Side-chain changes in a nanobody designed against ADP-ribosyl-(dinitrogen reductase) hydrolase

The target was ADP-ribosyl-(dinitrogen reductase) hydrolase from Pseudomonadota.

Target sequence, possibly a single domain: MKNLITSQSVLDHIWEKHQLRRVDVEECFLNHFESKYIEDDRTKNKTNPPTYWFISENHQSVRLKVACVFKDGHVYLKTAYPPNEVELSIYNNSK

Starting nanobody, numbered sequentially: QVQLQESGGGLVQPGGSLRLSCAASGTLSTDSAVGWYRQAPGKERELVASILPADAILYAESVEGRFTISRDNVKNTLYLQMNSLKPEDTAMYYCRDGSDRSWGQGTQVTVSS

Structure prediction before any mutation:
């Protein structure tokens, strides 16, 4: 999945905090059949290009939130972690 | 709700090429993903290729470099150009817009000597 860009600092962060690896993120994209993306437009978190997030599962059915930026035909990973109940509710209730 | 119809499958020899088409009844999504999926007999359905927002493109590792996904927004059609076909590419192929939770009939691709 060469168009998925994961910096070493992002990979180190998701490993240290959540014991997640690049393969967990790749599996979340592969399993994201709904293909729904939520823009993070909160003022303090607003980015340019915008940050988007979704909820999916790895191949071991672990539920994960993935945050990324889309730029120049590539996907840049920002973070990944297990969602809390508020995030799950927002995702499930979005169009 | 967008309706999708797959076509272009067939029987081809190893090393051959096919182009799949997915005609949409309306506008294909640009702020969610559109993509191609496949299911071989006795296997789970898997992603083949996806166009994400901002025209980001992801491929499954098994097809990367051989397959090309594209879209025509005037015709509301999604394409999959399949080159250097292998017997393991034999499957039913489905297209999907991210807002559609149902699967259609698909189009059969068979790669055999």
């Amino acid at each position: 999945m060469k168009n998925l860009i994961t910096s070493q600092s992002v990979l180190d962060h998701i490993w240290e905090k959540h014991q997640l690896r690049r393969v967990d993120v790749e599996e979340c994209f592969l399993n994201h059949f709904e293909s729904k993306y939520i823009e993070d437009d909160r003022t303090k978190n607003k980015t340019n290009p915008p940050t988007y997030w979704f909820i999916s599962e790895n191949h071991q059915s672990v539920r994960l939130k993935v945050a990324c930026v889309f730029k120049d035909g590539h996907v840049y990973l920002k973070t990944a972690y297990p969602p809390n109940e508020v995030e799950l509710s927002i995702y499930n209730n979005s169009k | 709700q967008v309706q999708l119809q797959e076509s272009g499958g067939g029987l081809v020899q190893p090393g051959g090429s096919l182009r799949l088409s997915c005609a949409a009844s309306g506008t294909l999504s640009t702020d969610s993903a559109v993509g191609w999926y496949r299911q071989a007999p006795g296997k789970e359905r898997e992603l083949v290729a996806s166009i994400l927002p901002a025209d980001a493109i992801l491929y499954a590792e098994s097809v990367e470099g051989r397959f090309t996904i594209s879209r025509d927004n005037v015709k509301n059609t999604l394409y999959l150009q399949m080159n250097s076909l292998k017997p393991e590419d034999t499957a039913m192929y489905y297209c999907r817009d991210g807002s559609d939770r149902s699967w259609g009939q698909g189009t059969q691709v068979t790669v055999s000597s």

All structures and binding effects described here were computed, and none was measured.

The first variant combined Leu58 to Val in CDR2 with Gly98 to Tyr in CDR3, and predicted binding was greatly reduced. Leu58 had lain against target Met1, Asn3, Phe29 and Val75, whereas the shorter valine reached only Met1. Tyr98 gained contact with target Ser35, Lys36 and Lys95. The lost hydrophobic packing was a plausible cost, although the two changes could not be separated.

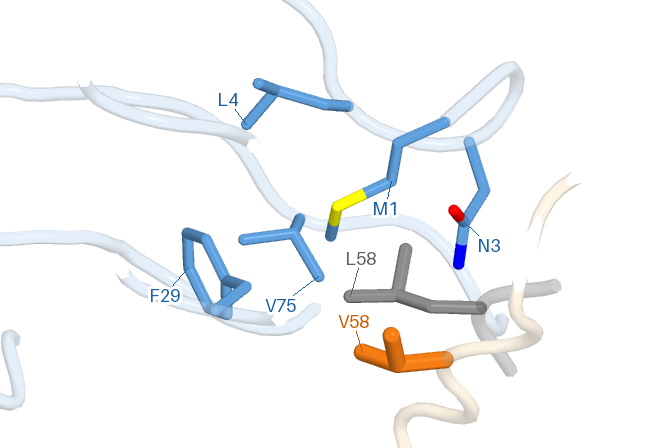
Leu58 to Val beside target Met1, Asn3, Leu4, Phe29 and Val75, with the old side chain gray, the new one orange and target residues blue. In every panel, a dashed line is a polar contact in that particular model; the discussion ignores those that don't recur across predictions.

Ala54 to Asp with Leu58 to Pro, both in CDR2, was computed to be highly unfavorable. No reliable pose emerged. A charge beside target Phe70, which Ala54 had touched, or the loss of the leucine's reach to Phe29 and Val75 could have been responsible. The starting design remained the incumbent, the best design so far.

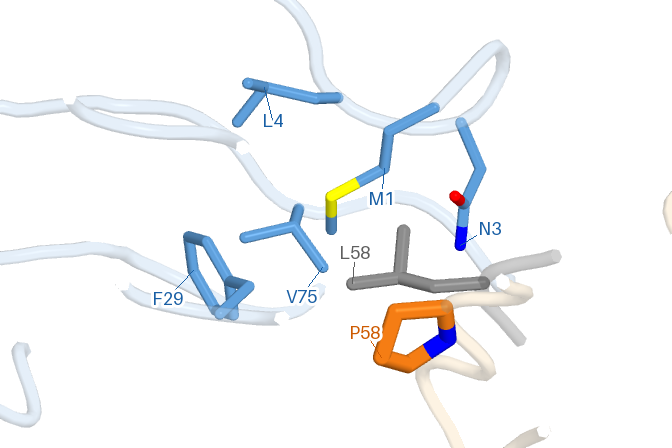
Leu58 to Pro, with target Met1, Asn3, Leu4, Phe29 and Val75.

Ser99 to Gly in CDR3 improved predicted binding, and this variant became the incumbent. Neither residue made lasting contact with the target, so the contacts did not explain the gain. Glycine may have allowed the loop a more suitable conformation.

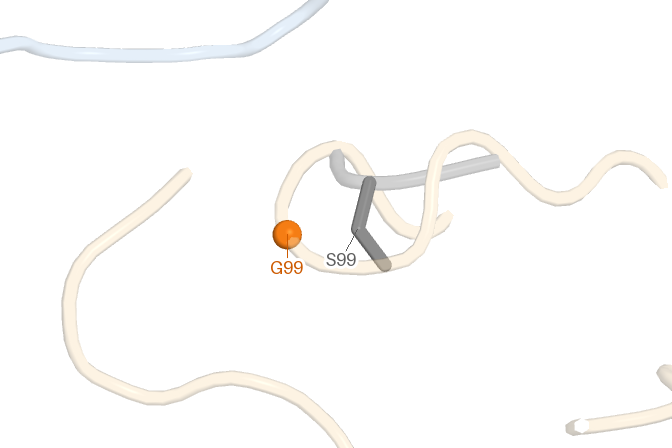
Ser99 to Gly, with the old binder laid onto the new pose and no target residue near enough to draw.

When Ser32 to Val in CDR1 was paired with Gly98 to Ser, predicted affinity decreased. Ser32 had formed a hydrogen bond to the backbone of target Tyr37, which a valine side chain cannot do. Ser98 settled against target Ser35, but the backbone hydrogen bond between that residue and binder Ala33 disappeared. Either change could have disturbed this polar region, and neither was kept.

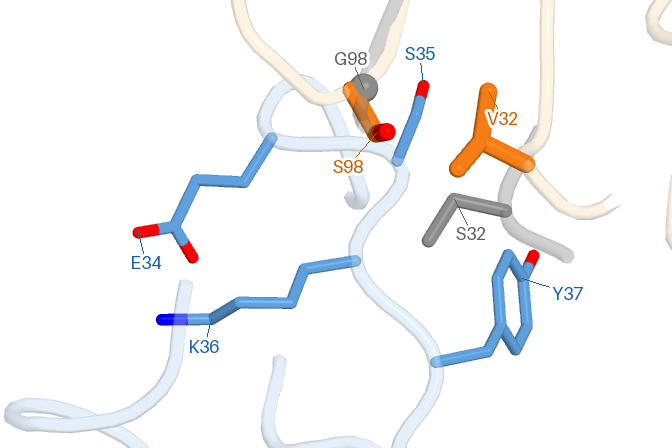
Ser32 to Val and Gly98 to Ser, with target Glu34, Ser35, Lys36 and Tyr37.

Asp31 to Thr in CDR1 left predicted binding essentially unchanged. The aspartate had only grazed target Tyr37 and Tyr52, and the threonine grazed Tyr37 alone. The charge at this peripheral position seemed to matter little, and the incumbent was retained.

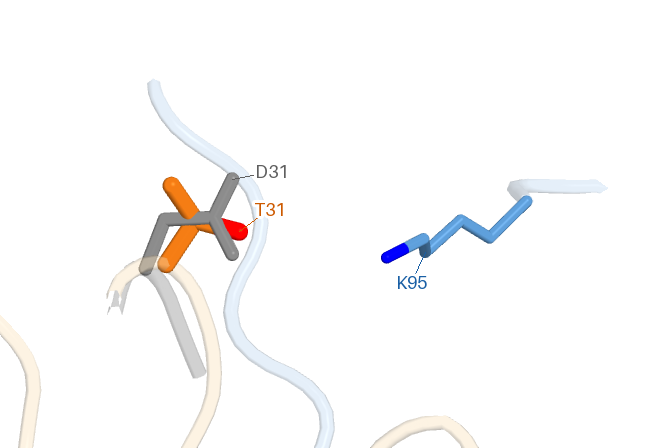
Asp31 to Thr, with target Lys95.

With Pro53 to Trp in CDR2, the modelled interface deteriorated. The proline had rested against the aromatic rings of target Tyr37, Tyr52 and Phe70, and tryptophan lost Tyr52. New backbone hydrogen bonds formed elsewhere, but those from binder Ala33 to target Ser35 and binder Ile57 to target Gly73 were lost. The compact, rigid proline probably seated the loop in a way the large indole could not.

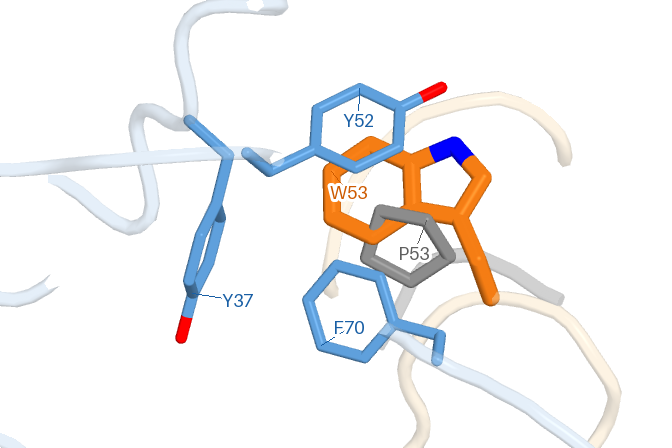
Pro53 to Trp among target Tyr37, Tyr52 and Phe70.

Arg96 to Asn together with Gly98 to Leu was predicted to be severely damaging. Arg96, in CDR3, had formed hydrogen bonds to the backbone of target Phe33 and Glu34, while Gly98 had brushed Glu34, Ser35 and Lys36. The variant could not be placed with confidence. Asparagine may have been too short to replace arginine, or leucine too bulky to replace glycine.

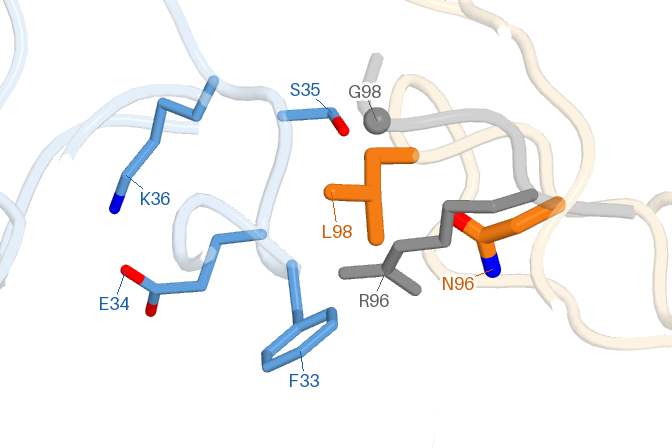
Arg96 to Asn and Gly98 to Leu, with target Phe33, Glu34, Ser35 and Lys36.

Ala33 to Val in CDR1 reduced predicted binding. Valine still touched target Ser35 and Tyr37 but lacked the alanine's backbone hydrogen bond to Ser35. Binder Tyr37, in the framework, also lost its hydrogen bond to the backbone of target His32. Where the two main chains approached so closely, there was apparently little room beyond a methyl group.

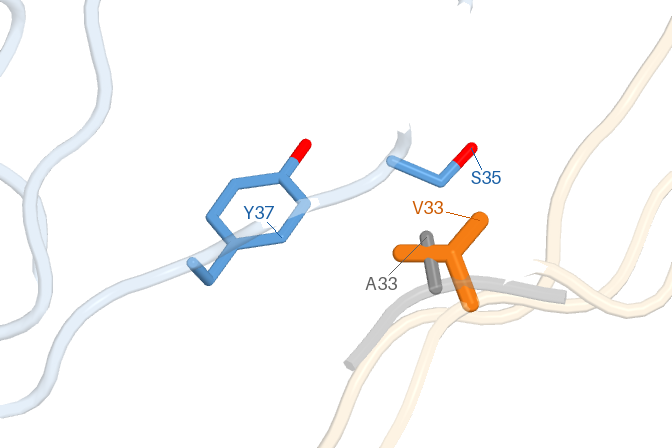
Ala33 to Val, with target Ser35 and Tyr37.

Ile57 to Phe in CDR2 was predicted to be tolerated, without displacing the incumbent. Both residues used their backbone to form hydrogen bonds with target Asn3 and Gly73. The ring added packing against the same residues to no evident benefit, suggesting that this position contributed mainly through its main chain.

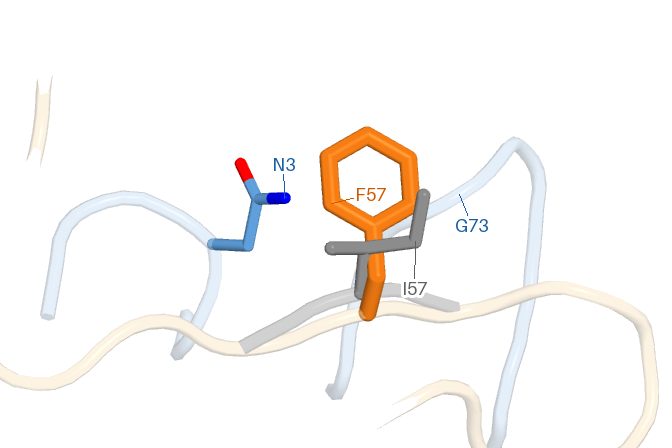
Ile57 to Phe, with target Asn3 and Gly73.

For Ser32 to His, predicted affinity increased, and the change was carried forward. Histidine preserved the serine's hydrogen bond to the backbone of target Tyr37, added another to the backbone of Lys95, and packed against Lys36 and Tyr37. The imidazole probably suited the site because it supplied both a flat packing surface and polar nitrogens.

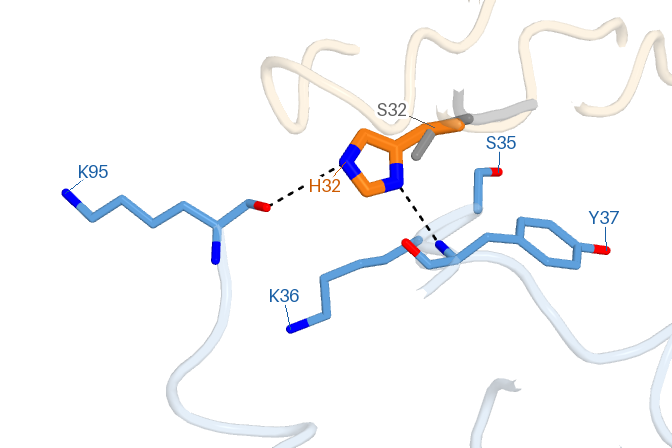
Ser32 to His, with target Ser35, Lys36, Tyr37 and Lys95.

Ala33 to His was computed to be unfavorable. The new side chain formed hydrogen bonds to target Tyr37 and the backbone of target His32, but the backbone pairing with target Ser35 was lost. The neighboring binder His32 also let go of target Tyr37. As with valine, extra bulk appeared to disrupt more than it added.

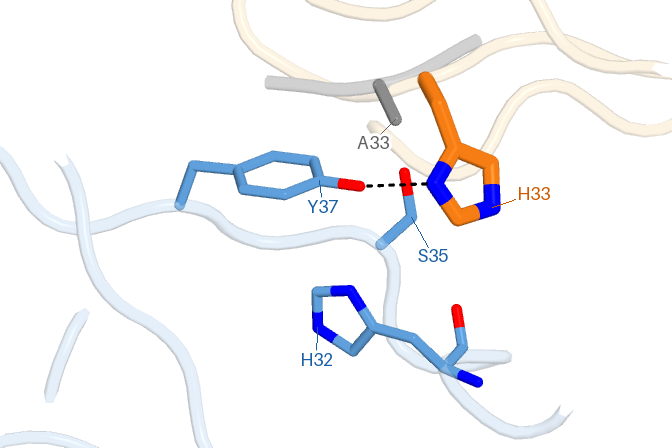
Ala33 to His, with target His32, Ser35 and Tyr37.

Ala54 to Leu combined with Arg101 to Gly was predicted to be advantageous, and both changes entered the incumbent. Alanine had by then only skimmed target Phe70, whereas leucine packed against it, as suits an aliphatic side chain beside an aromatic ring. Arg101 in CDR3 had formed a salt bridge with target Glu34 in the starting design, but had no persistent contact in the incumbent, and glycine made none either. The gain could not be assigned to either change alone.

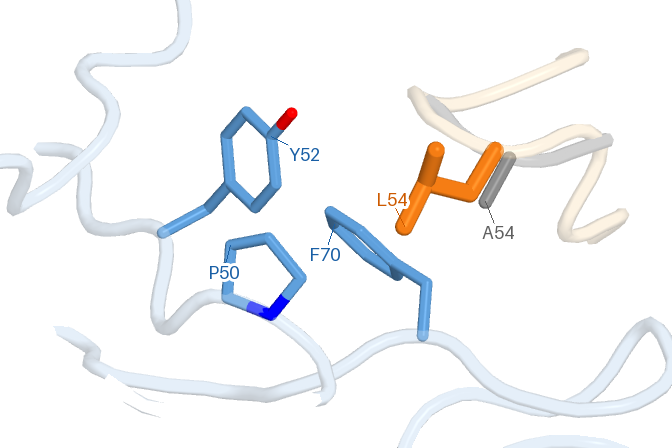
Ala54 to Leu, with target Pro50, Tyr52 and Phe70.

On its own, Gly98 to Asn caused a large decrease in predicted affinity. Asparagine touched target Glu34 and Ser35 only lightly, as glycine had, but binder Arg96 lost its hydrogen bond to the Glu34 backbone and binder Tyr37 lost its bond to target His32. This suggested that glycine was needed for its small size or backbone freedom, consistent with the earlier variants carrying Tyr, Ser or Leu here.

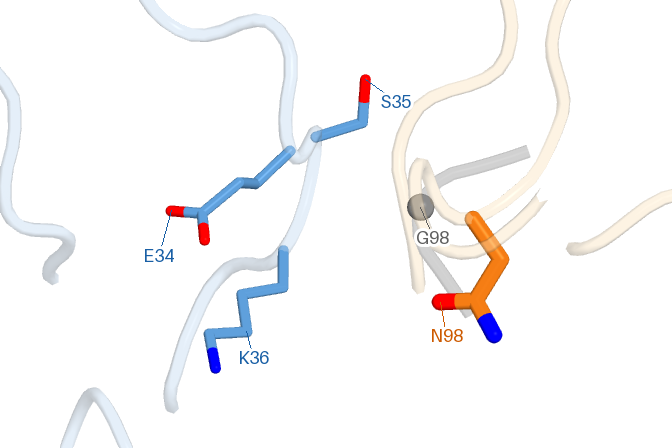
Gly98 to Asn, with target Glu34, Ser35 and Lys36.

After Leu54 to Arg, predicted binding was about the same, and the incumbent kept its leucine. Arginine maintained the packing on target Phe70 and also reached Pro50. Its long aliphatic stem probably stood in for leucine, so a strictly hydrophobic residue did not appear necessary.

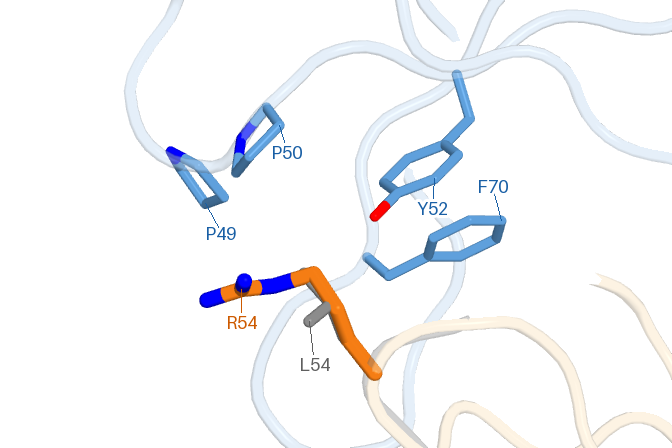
Leu54 to Arg, with target Pro49, Pro50, Tyr52 and Phe70.

The modelled interface deteriorated sharply when Pro53 to Gln was joined by Arg96 to Leu. Glutamine kept the proline's aromatic partners, but leucine could not reproduce the hydrogen bonds to the backbone of target Phe33 and Glu34. Binder His32 also lost its hold on target Lys36 and Tyr37. The contacts pointed toward the missing arginine, although a more flexible CDR2 could also have contributed.

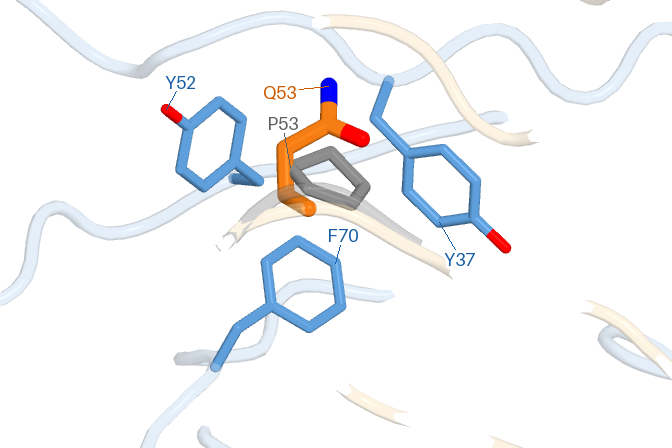
Pro53 to Gln, with target Tyr37, Tyr52 and Phe70.

Pro53 to Phe with Gly98 to Lys greatly reduced predicted binding. The model gave no trustworthy pose, so new contacts could not be assessed. Both positions had already responded poorly to a larger residue introduced alone, and either change may have been harmful here.

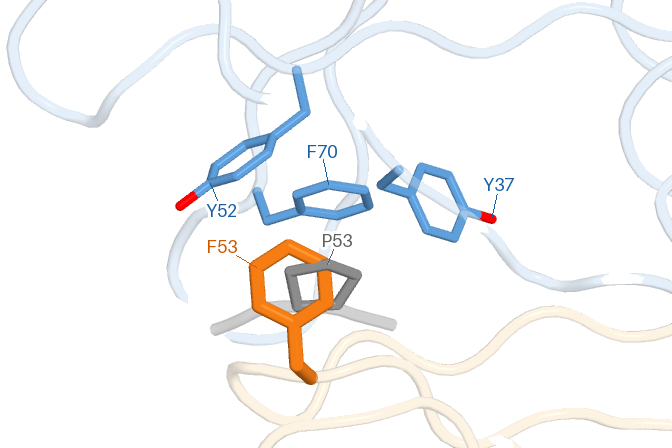
Pro53 to Phe, with target Tyr37, Tyr52 and Phe70.

Ala33 to Leu alongside Leu54 to Arg was computed to be strongly unfavorable. Arg54 packed on target Pro50 and Phe70 and formed a hydrogen bond to the Phe70 backbone. Leu33 kept the backbone bond to target Ser35, but both it and binder His32 lost contact with target Tyr37. Because Leu54 to Arg alone had been neutral, crowding at position 33 was the likelier cause.

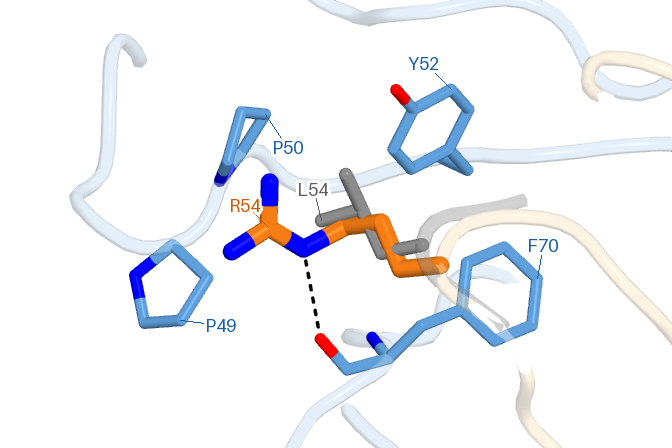
Leu54 to Arg, with target Pro49, Pro50, Tyr52 and Phe70.

For His32 to Trp with Pro53 to Met, predicted affinity decreased steeply. Tryptophan packed on target Lys36 and Lys95 but formed neither of the histidine's hydrogen bonds, and binder Ala33 lost its pairing with target Ser35. Methionine retained the proline's aromatic partners. The indole may have been too large for this polar site, though the loss of proline could not be discounted.

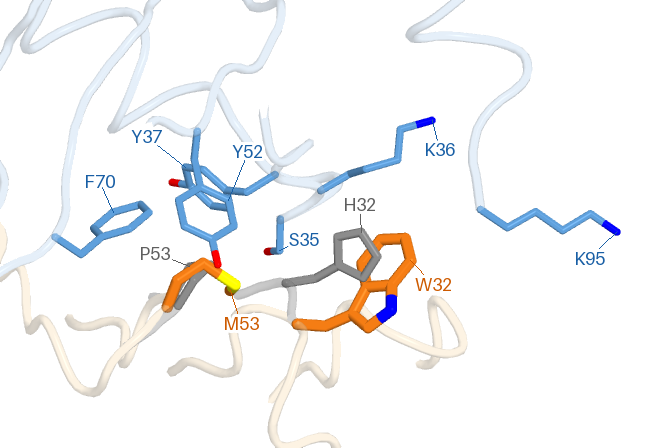
His32 to Trp and Pro53 to Met, with target Ser35, Lys36, Tyr37, Tyr52, Phe70 and Lys95.

The best design overall carried Ser32 to His, Ala54 to Leu, Ser99 to Gly and Arg101 to Gly. Its predicted binding was greatly improved over the start, and its interface was modelled with confidence.

Final nanobody: QVQLQESGGGLVQPGGSLRLSCAASGTLSTDHAVGWYRQAPGKERELVASILPLDAILYAESVEGRFTISRDNVKNTLYLQMNSLKPEDTAMYYCRDGGDGSWGQGTQVTVSS

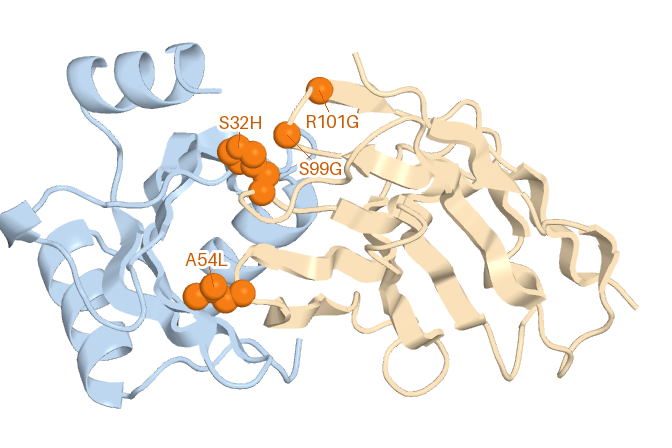
The whole final complex, with the target pale blue, the binder pale orange and the side chains that differ from the start as orange spheres.

Taken together, the predictions favored a binder that formed hydrogen bonds along the target backbone from His32 to Tyr37. This called for histidine at binder position 32, a small alanine at 33, the long polar arginine at 96 and glycine at 98, supported by binder Tyr37. In CDR2, they favored proline at 53 against target Tyr37, Tyr52 and Phe70, leucine or arginine at 54 against Phe70, and leucine at 58 reaching Phe29 and Val75. The evidence for Arg96 and Leu58 came only from paired changes. Binder Leu47, Leu52, Ala56, Glu64 and Trp103 also contacted the target but were never varied.

Positions 31 and 57 each tolerated the substitution tried, and glycines at 99 and 101 accompanied predicted gains without steady contact. The predictions argued against enlarging Ala33 or Gly98, replacing Pro53, shortening Leu58, or giving up the hydrogen bonds at 32 and 96. Added bulk was favored only where the existing backbone hydrogen bonds survived it.